# Mutational analysis of a nanobody designed against a pyocin immunity protein

The target was a Burkholderiales pyocin immunity protein, or possibly one domain of it: MDTDQLVSFLGHSSVHGALDAFLSAHGITRRPRLSDSYPYKVATPVPGLALAFEDSAQVQALHMARKSDGEFVLHELYFDCDPKKHSGAFFQGLLPLGMGAARSMAQIEAALGTPRVRRDTTNPRFPGLFASYLAKEGIVVQLKFTDAEGSALKFVRVGLLDSRHVAQGLA

The starting binder was a nanobody (VHH): QVQLQESGGGLVQAGGSLRLSCAVSGISVSELPFYWYRQAPGKQRELVAIILVNGSTIYADSAKGRFTISRDNTKNTVYLQMDNLKPEDTAVYYCNALFLFDYYWGQGTQVTVSS

Residues are numbered sequentially along each chain, without an antibody numbering scheme. All structures and binding effects were predicted from computer models, and none was measured.

The site spanned several parts of the target. The nanobody's CDR2 lay against a helix carrying S163, R164, A167 and Q168, while CDR1 reached both R164 and a loop containing N123, R125 and F126. CDR3 covered strand residues including K41, Y78 and F155, and joined the framework in contacting the target loop around Y38. Each step introduced mutations into the best design so far, termed the template.

## 1. L52N

Binder L52, in CDR2, rested against target R164, A167 and Q168. On this prediction, L52N would make binding far weaker. The variant could not be placed reliably on the target. Asparagine is close to leucine in size but polar, which suggested that this face of the helix needed a nonpolar partner.

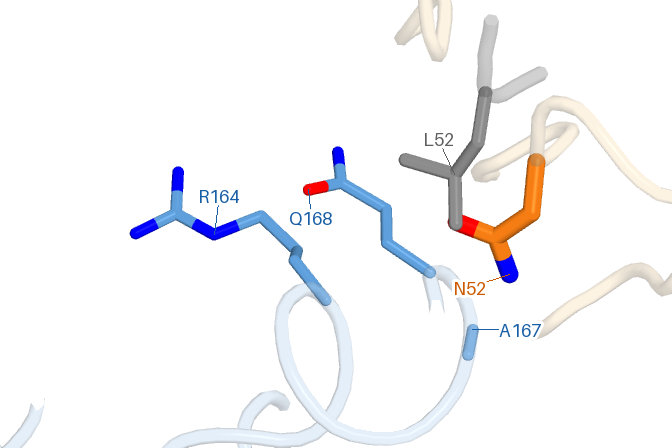
L52N beside target R164, A167 and Q168, with the old side chain in gray, the new one in orange and target residues in blue. Dashes in these pictures mark polar contacts in a single prediction; the text counts only contacts that most of the models share.

## 2. I50M

Binder I50, also in CDR2, lay against target R164. Judged against the template, the I50M variant's predicted hold on the target was far looser. No dependable binding geometry emerged. Because methionine is also hydrophobic, the position probably relied on the compact, branched shape of isoleucine.

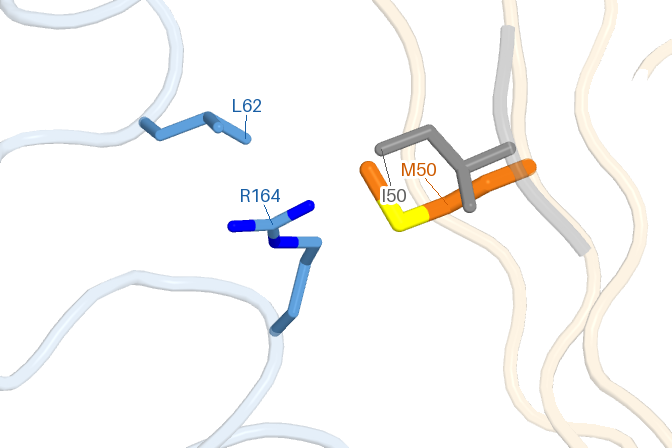
I50M with target L62 and R164.

## 3. L98F

In CDR3, binder L98 only grazed target R157. Computed binding after L98F was weaker. The new ring reached target Y78, and binder Y37 and W105 gained hydrogen bonds to target Y38. However, binder R45, L100 and F101 lost their respective contacts with target Y38, F155 and K41. The larger side chain may have been accommodated at its neighbors' expense.

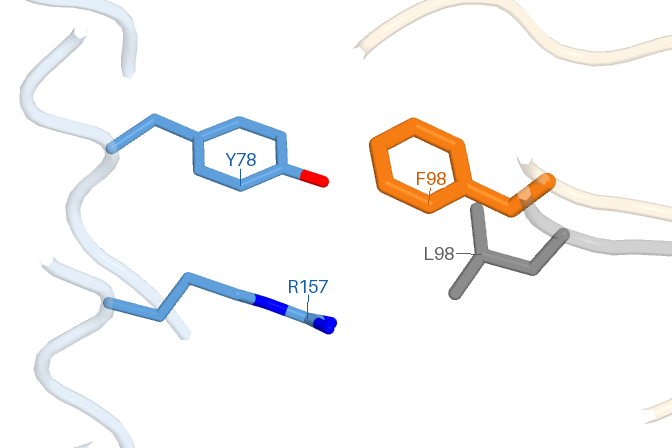
L98F with target Y78 and R157.

## 4. E31D

Binder E31, in CDR1, leaned on target N123. Predicted binding by the E31D variant resembled that of the template, and the mutation was not retained. The shorter acid formed a hydrogen bond to N123, apparently an even exchange for the earlier packing.

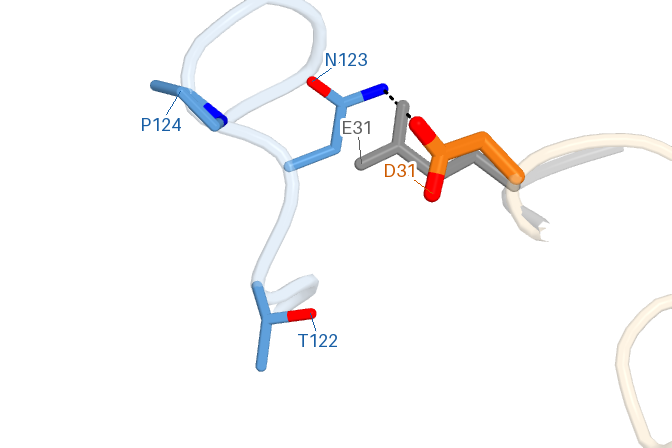
E31D beside target T122, N123 and P124.

## 5. E31L/F101L

This step altered both binder E31, next to target N123, and CDR3 residue F101, which touched target K41, A52 and Y78. With E31L/F101L swapped in, the nanobody ended up a weaker predicted binder. L31 contacted target N123 and F126, L101 retained only Y78, and binder W105 gained a hydrogen bond to the target Y38 backbone. Removing a polar group beside N123 may have been costly, but this step could not separate the mutations.

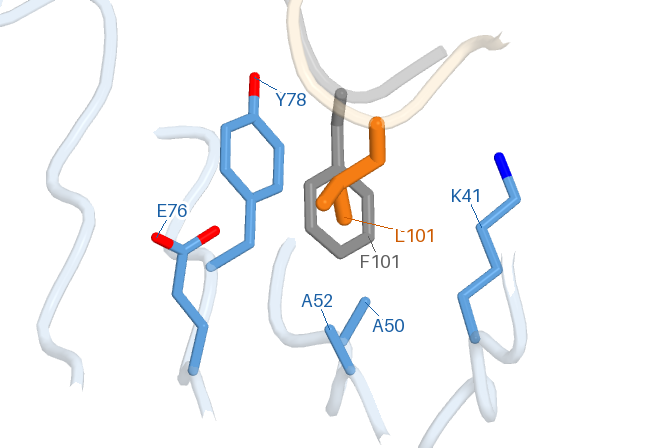
F101L among target K41, A50, A52, E76 and Y78.

## 6. N54D/Y103R

Binder N54, in CDR2, hydrogen-bonded to the backbone of target A167 and touched Q168. Binder Y103, in CDR3, lay against target Y38 and P39, with a hydrogen bond to the former. On this prediction, N54D/Y103R would weaken binding greatly. The model gave no trustworthy arrangement of the complex. Aspartate lacks asparagine's hydrogen-bond donor, and arginine would bring charge to a largely nonpolar patch, so either mutation or both could have been responsible.

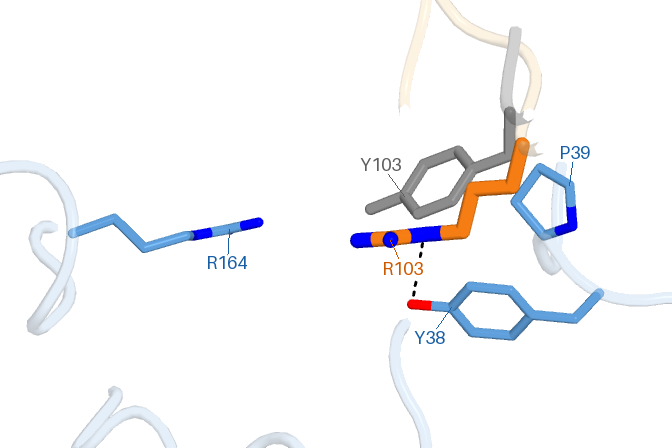
Y103R with target Y38, P39 and R164.

## 7. S56N

Binder S56, in CDR2, formed a hydrogen bond to the backbone of target A167. Relative to the template, the S56N variant's modelled hold was neither firmer nor looser, so serine stayed. Asparagine preserved the bond, which probably explained the tolerance. Nearby, binder I58 gained contact with target A167, while binder N54 lost contact with target Q168.

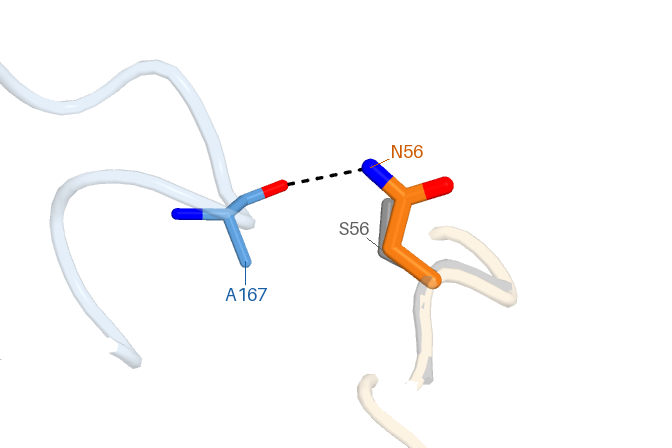
S56N beside target A167.

## 8. F101V

Binder F101, whose ring met target K41, A52 and Y78, was next mutated alone. Predicted binding after F101V was about the same, and the template was unchanged. Valine kept only the Y78 contact, implying that the others contributed little. This cast suspicion on E31L in step 5, although leucine and valine need not behave alike at position 101.

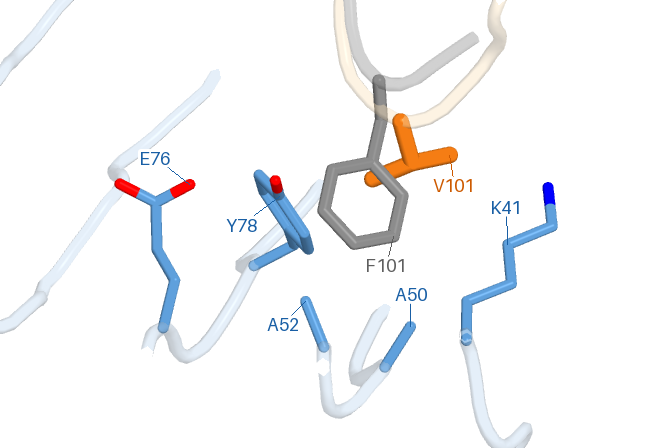
F101V among target K41, A50, A52, E76 and Y78.

## 9. N54S

The amide of binder N54 bonded to the target A167 backbone and lay against Q168. Computed binding by the N54S variant trailed that of the template. Serine made no persistent contact with the target, probably because it was too short to reach the helix from this position.

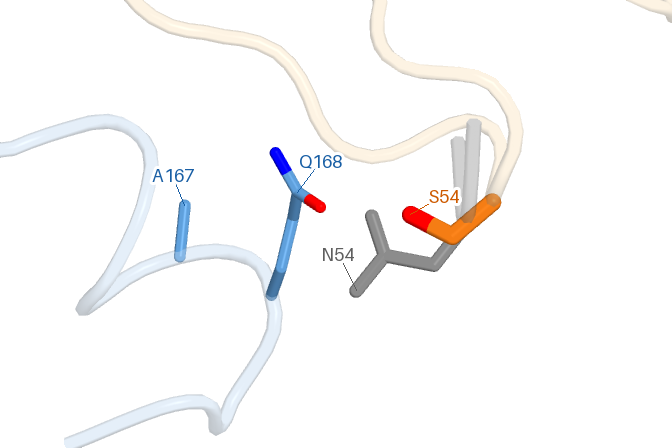
N54S with target A167 and Q168.

## 10. L52S

This step returned to binder L52 and its contacts with target R164, A167 and Q168. With L52S in place, the nanobody was predicted to be a far weaker binder. As with asparagine, no reliable placement was found. Both polar replacements thus pointed to a need for hydrophobic bulk against the helix.

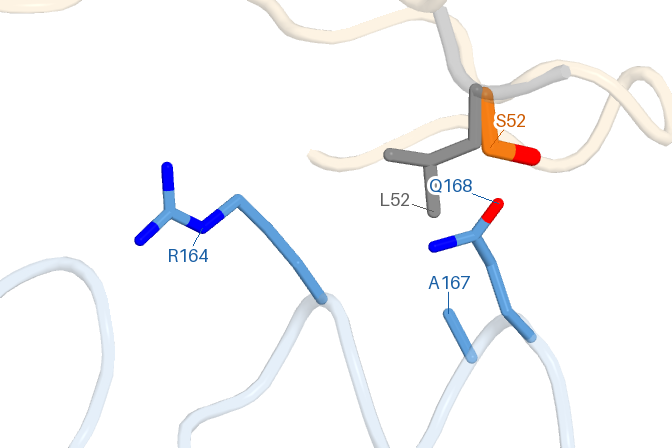
L52S overlaid on the template's pose, with target R164, A167 and Q168.

## 11. D102S

Binder D102, in CDR3, formed a salt bridge with target K41. On this prediction, D102S would make little difference to binding, and it was not carried forward. Serine only brushed K41. The bridge therefore seemed to offer little net benefit, as often happens when water competes for both charges.

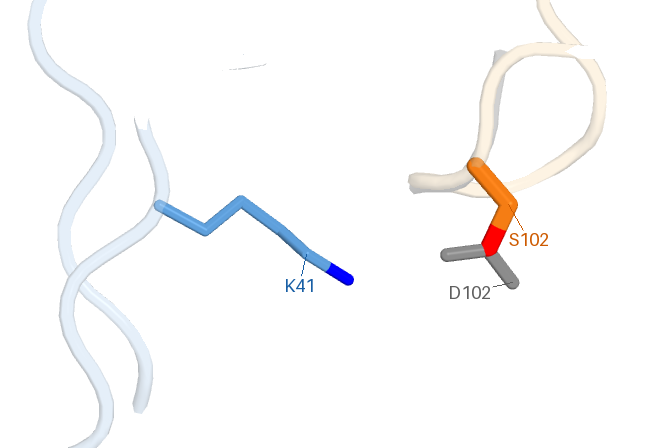
D102S beside target K41.

## 12. S56I

The hydroxyl of binder S56 was hydrogen-bonded to the target A167 backbone. Compared with the template, the S56I variant was expected to hold the target more loosely. Isoleucine touched A167, but its side chain could not form the bond. Together with the tolerance of S56N, this suggested that hydrogen bonding mattered more here than nonpolar contact.

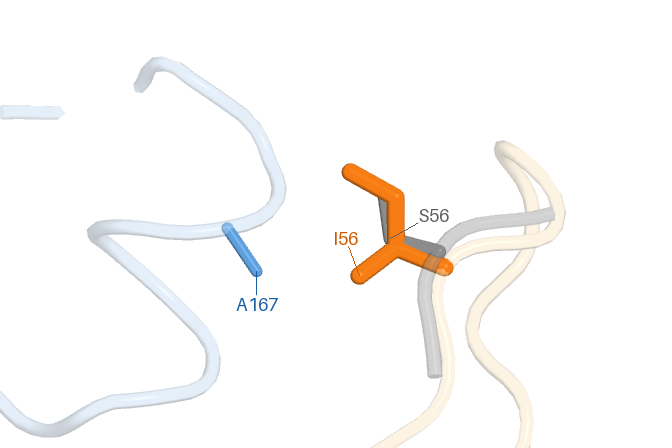
S56I beside target A167.

## 13. L98E

Binder L98 made only marginal contact with R157, on a target strand. Predicted binding after L98E was stronger, and this variant became the template. Glutamate formed a salt bridge with R157. Where phenylalanine had added bulk, the acid supplied a complementary charge, which was the likely source of the gain.

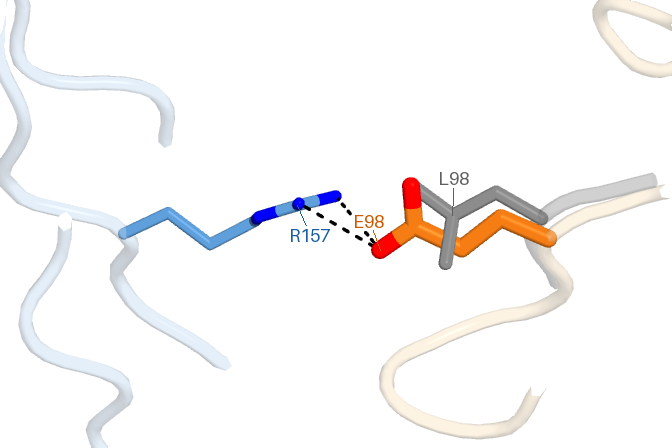
L98E beside target R157.

## 14. E31D/I50A

In the new template, binder E31 both touched and hydrogen-bonded to target N123, while binder I50 still lay against target R164. Modelled binding by the E31D/I50A variant fell far behind that of the template. D31 preserved the interactions with N123, but A50 had no lasting target contact. Binder S56 gained packing against target A167, and binder Q44 lost it against target L34. Since E31D alone had been neutral in the earlier template, the loss of isoleucine's support for R164 was the likelier cause.

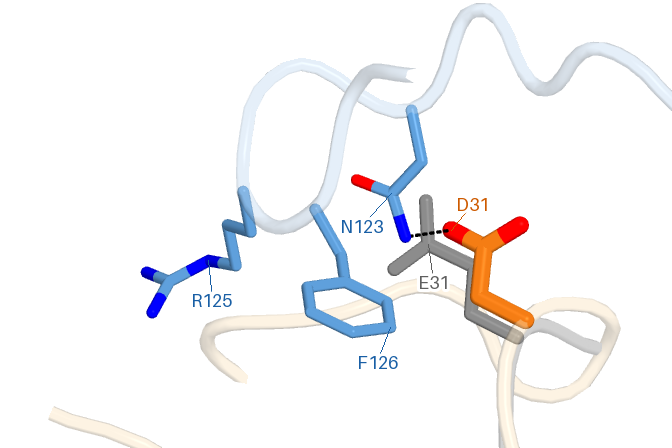
E31D with target N123, R125 and F126.

## 15. P33I

Binder P33, in CDR1, had no consistent contact with the target. Swapping in P33I left the nanobody a weaker predicted binder. Isoleucine did not engage the target either, so the contacts offered no explanation. Proline's restricted backbone may have helped to shape the loop.

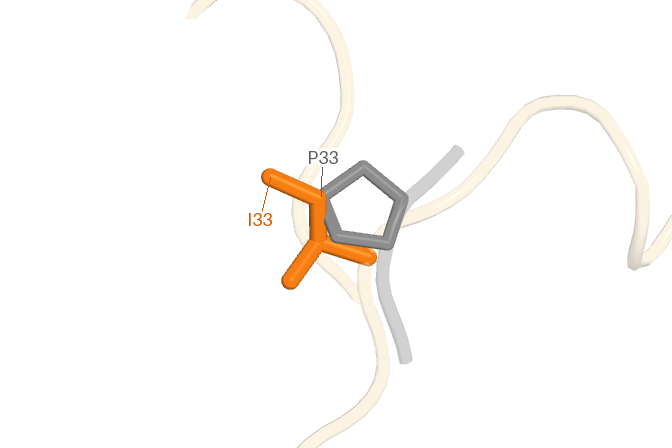
P33I, with no target residue near enough to be shown.

## 16. Y103H

In the L98E template, binder Y103 rested on target Y38 and P39. On this prediction, Y103H would make binding stronger, and the mutation was added to the template. Histidine kept the same partners. Elsewhere, binder I27 gained contact with target R125, and binder E98 formed a salt bridge with target R164. The smaller ring may have preserved local packing while letting the nanobody settle more favorably.

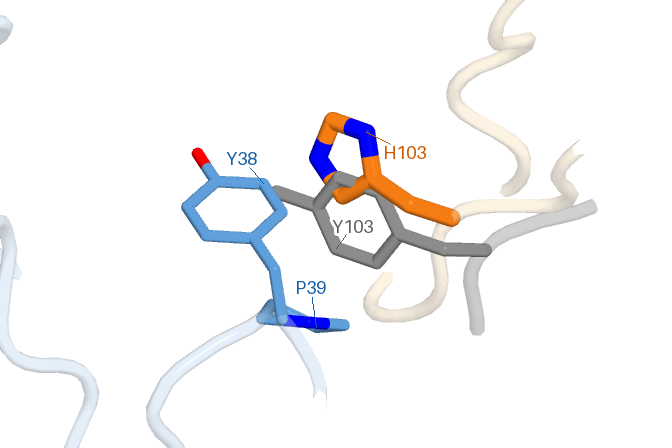
Y103H against target Y38 and P39.

## 17. I27Y/L100Q

Binder I27, in CDR1, contacted target R125 and F126, while binder L100, in CDR3, lay against target F155. Judged against the template, the I27Y/L100Q variant's predicted hold was firmer, and both mutations were kept. Y27 rested on F126 alone. Q100 retained the F155 contact and hydrogen-bonded through its own backbone to target R157, while binder F101 gained contacts with target F79 and D80. Aromatic pairing in CDR1 or a reseating of CDR3 could have helped, but neither mutation was tested alone.

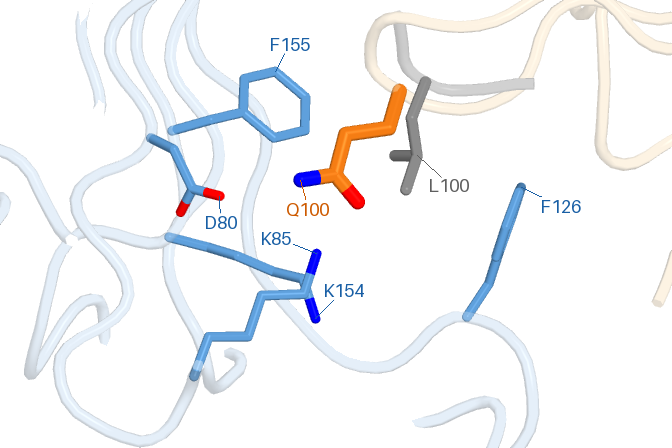
L100Q among target D80, K85, F126, K154 and F155.

## The resulting design and the target's preferences

The best design overall carried I27Y/L98E/L100Q/Y103H and was predicted to bind far better than the starting nanobody, with a confidently modelled interface.

Its sequence was: QVQLQESGGGLVQAGGSLRLSCAVSGYSVSELPFYWYRQAPGKQRELVAIILVNGSTIYADSAKGRFTISRDNTKNTVYLQMDNLKPEDTAVYYCNAEFQFDHYWGQGTQVTVSS

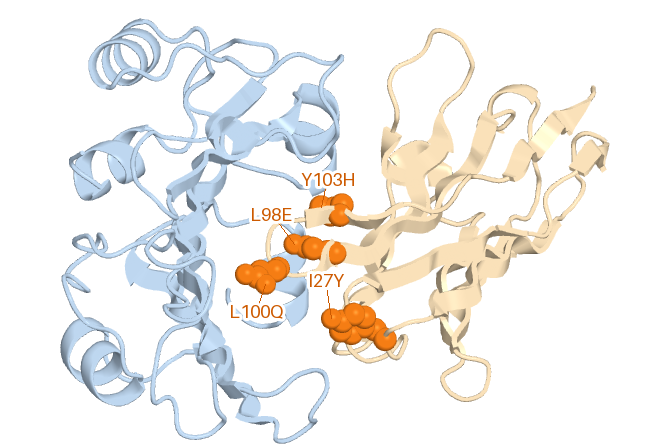
The final complex, with the target in pale blue, the binder in pale orange and the side chains of I27Y/L98E/L100Q/Y103H as orange spheres.

Against the target helix bearing R164, A167 and Q168, the predictions favored branched hydrophobic side chains at binder I50 and L52. They also favored hydrogen-bond donors able to reach the A167 backbone: asparagine at binder position 54, and serine or asparagine at 56.

In CDR3, the predictions favored an acid at 98 opposite target R157, and histidine at 103 against target Y38 and P39. Binder Y27 and Q100, facing target F126 and F155, were favored as a pair. There was more latitude at binder positions 31, 101 and 102, which tolerated aspartate, valine and serine, respectively.

The predictions argued against polar residues at binder position 52, methionine and probably alanine at 50, a shortened donor at 54, a nonpolar residue at 56, an aromatic ring at 98 and isoleucine in place of P33. E31L/F101L and N54D/Y103R were also disfavored, although only as combinations.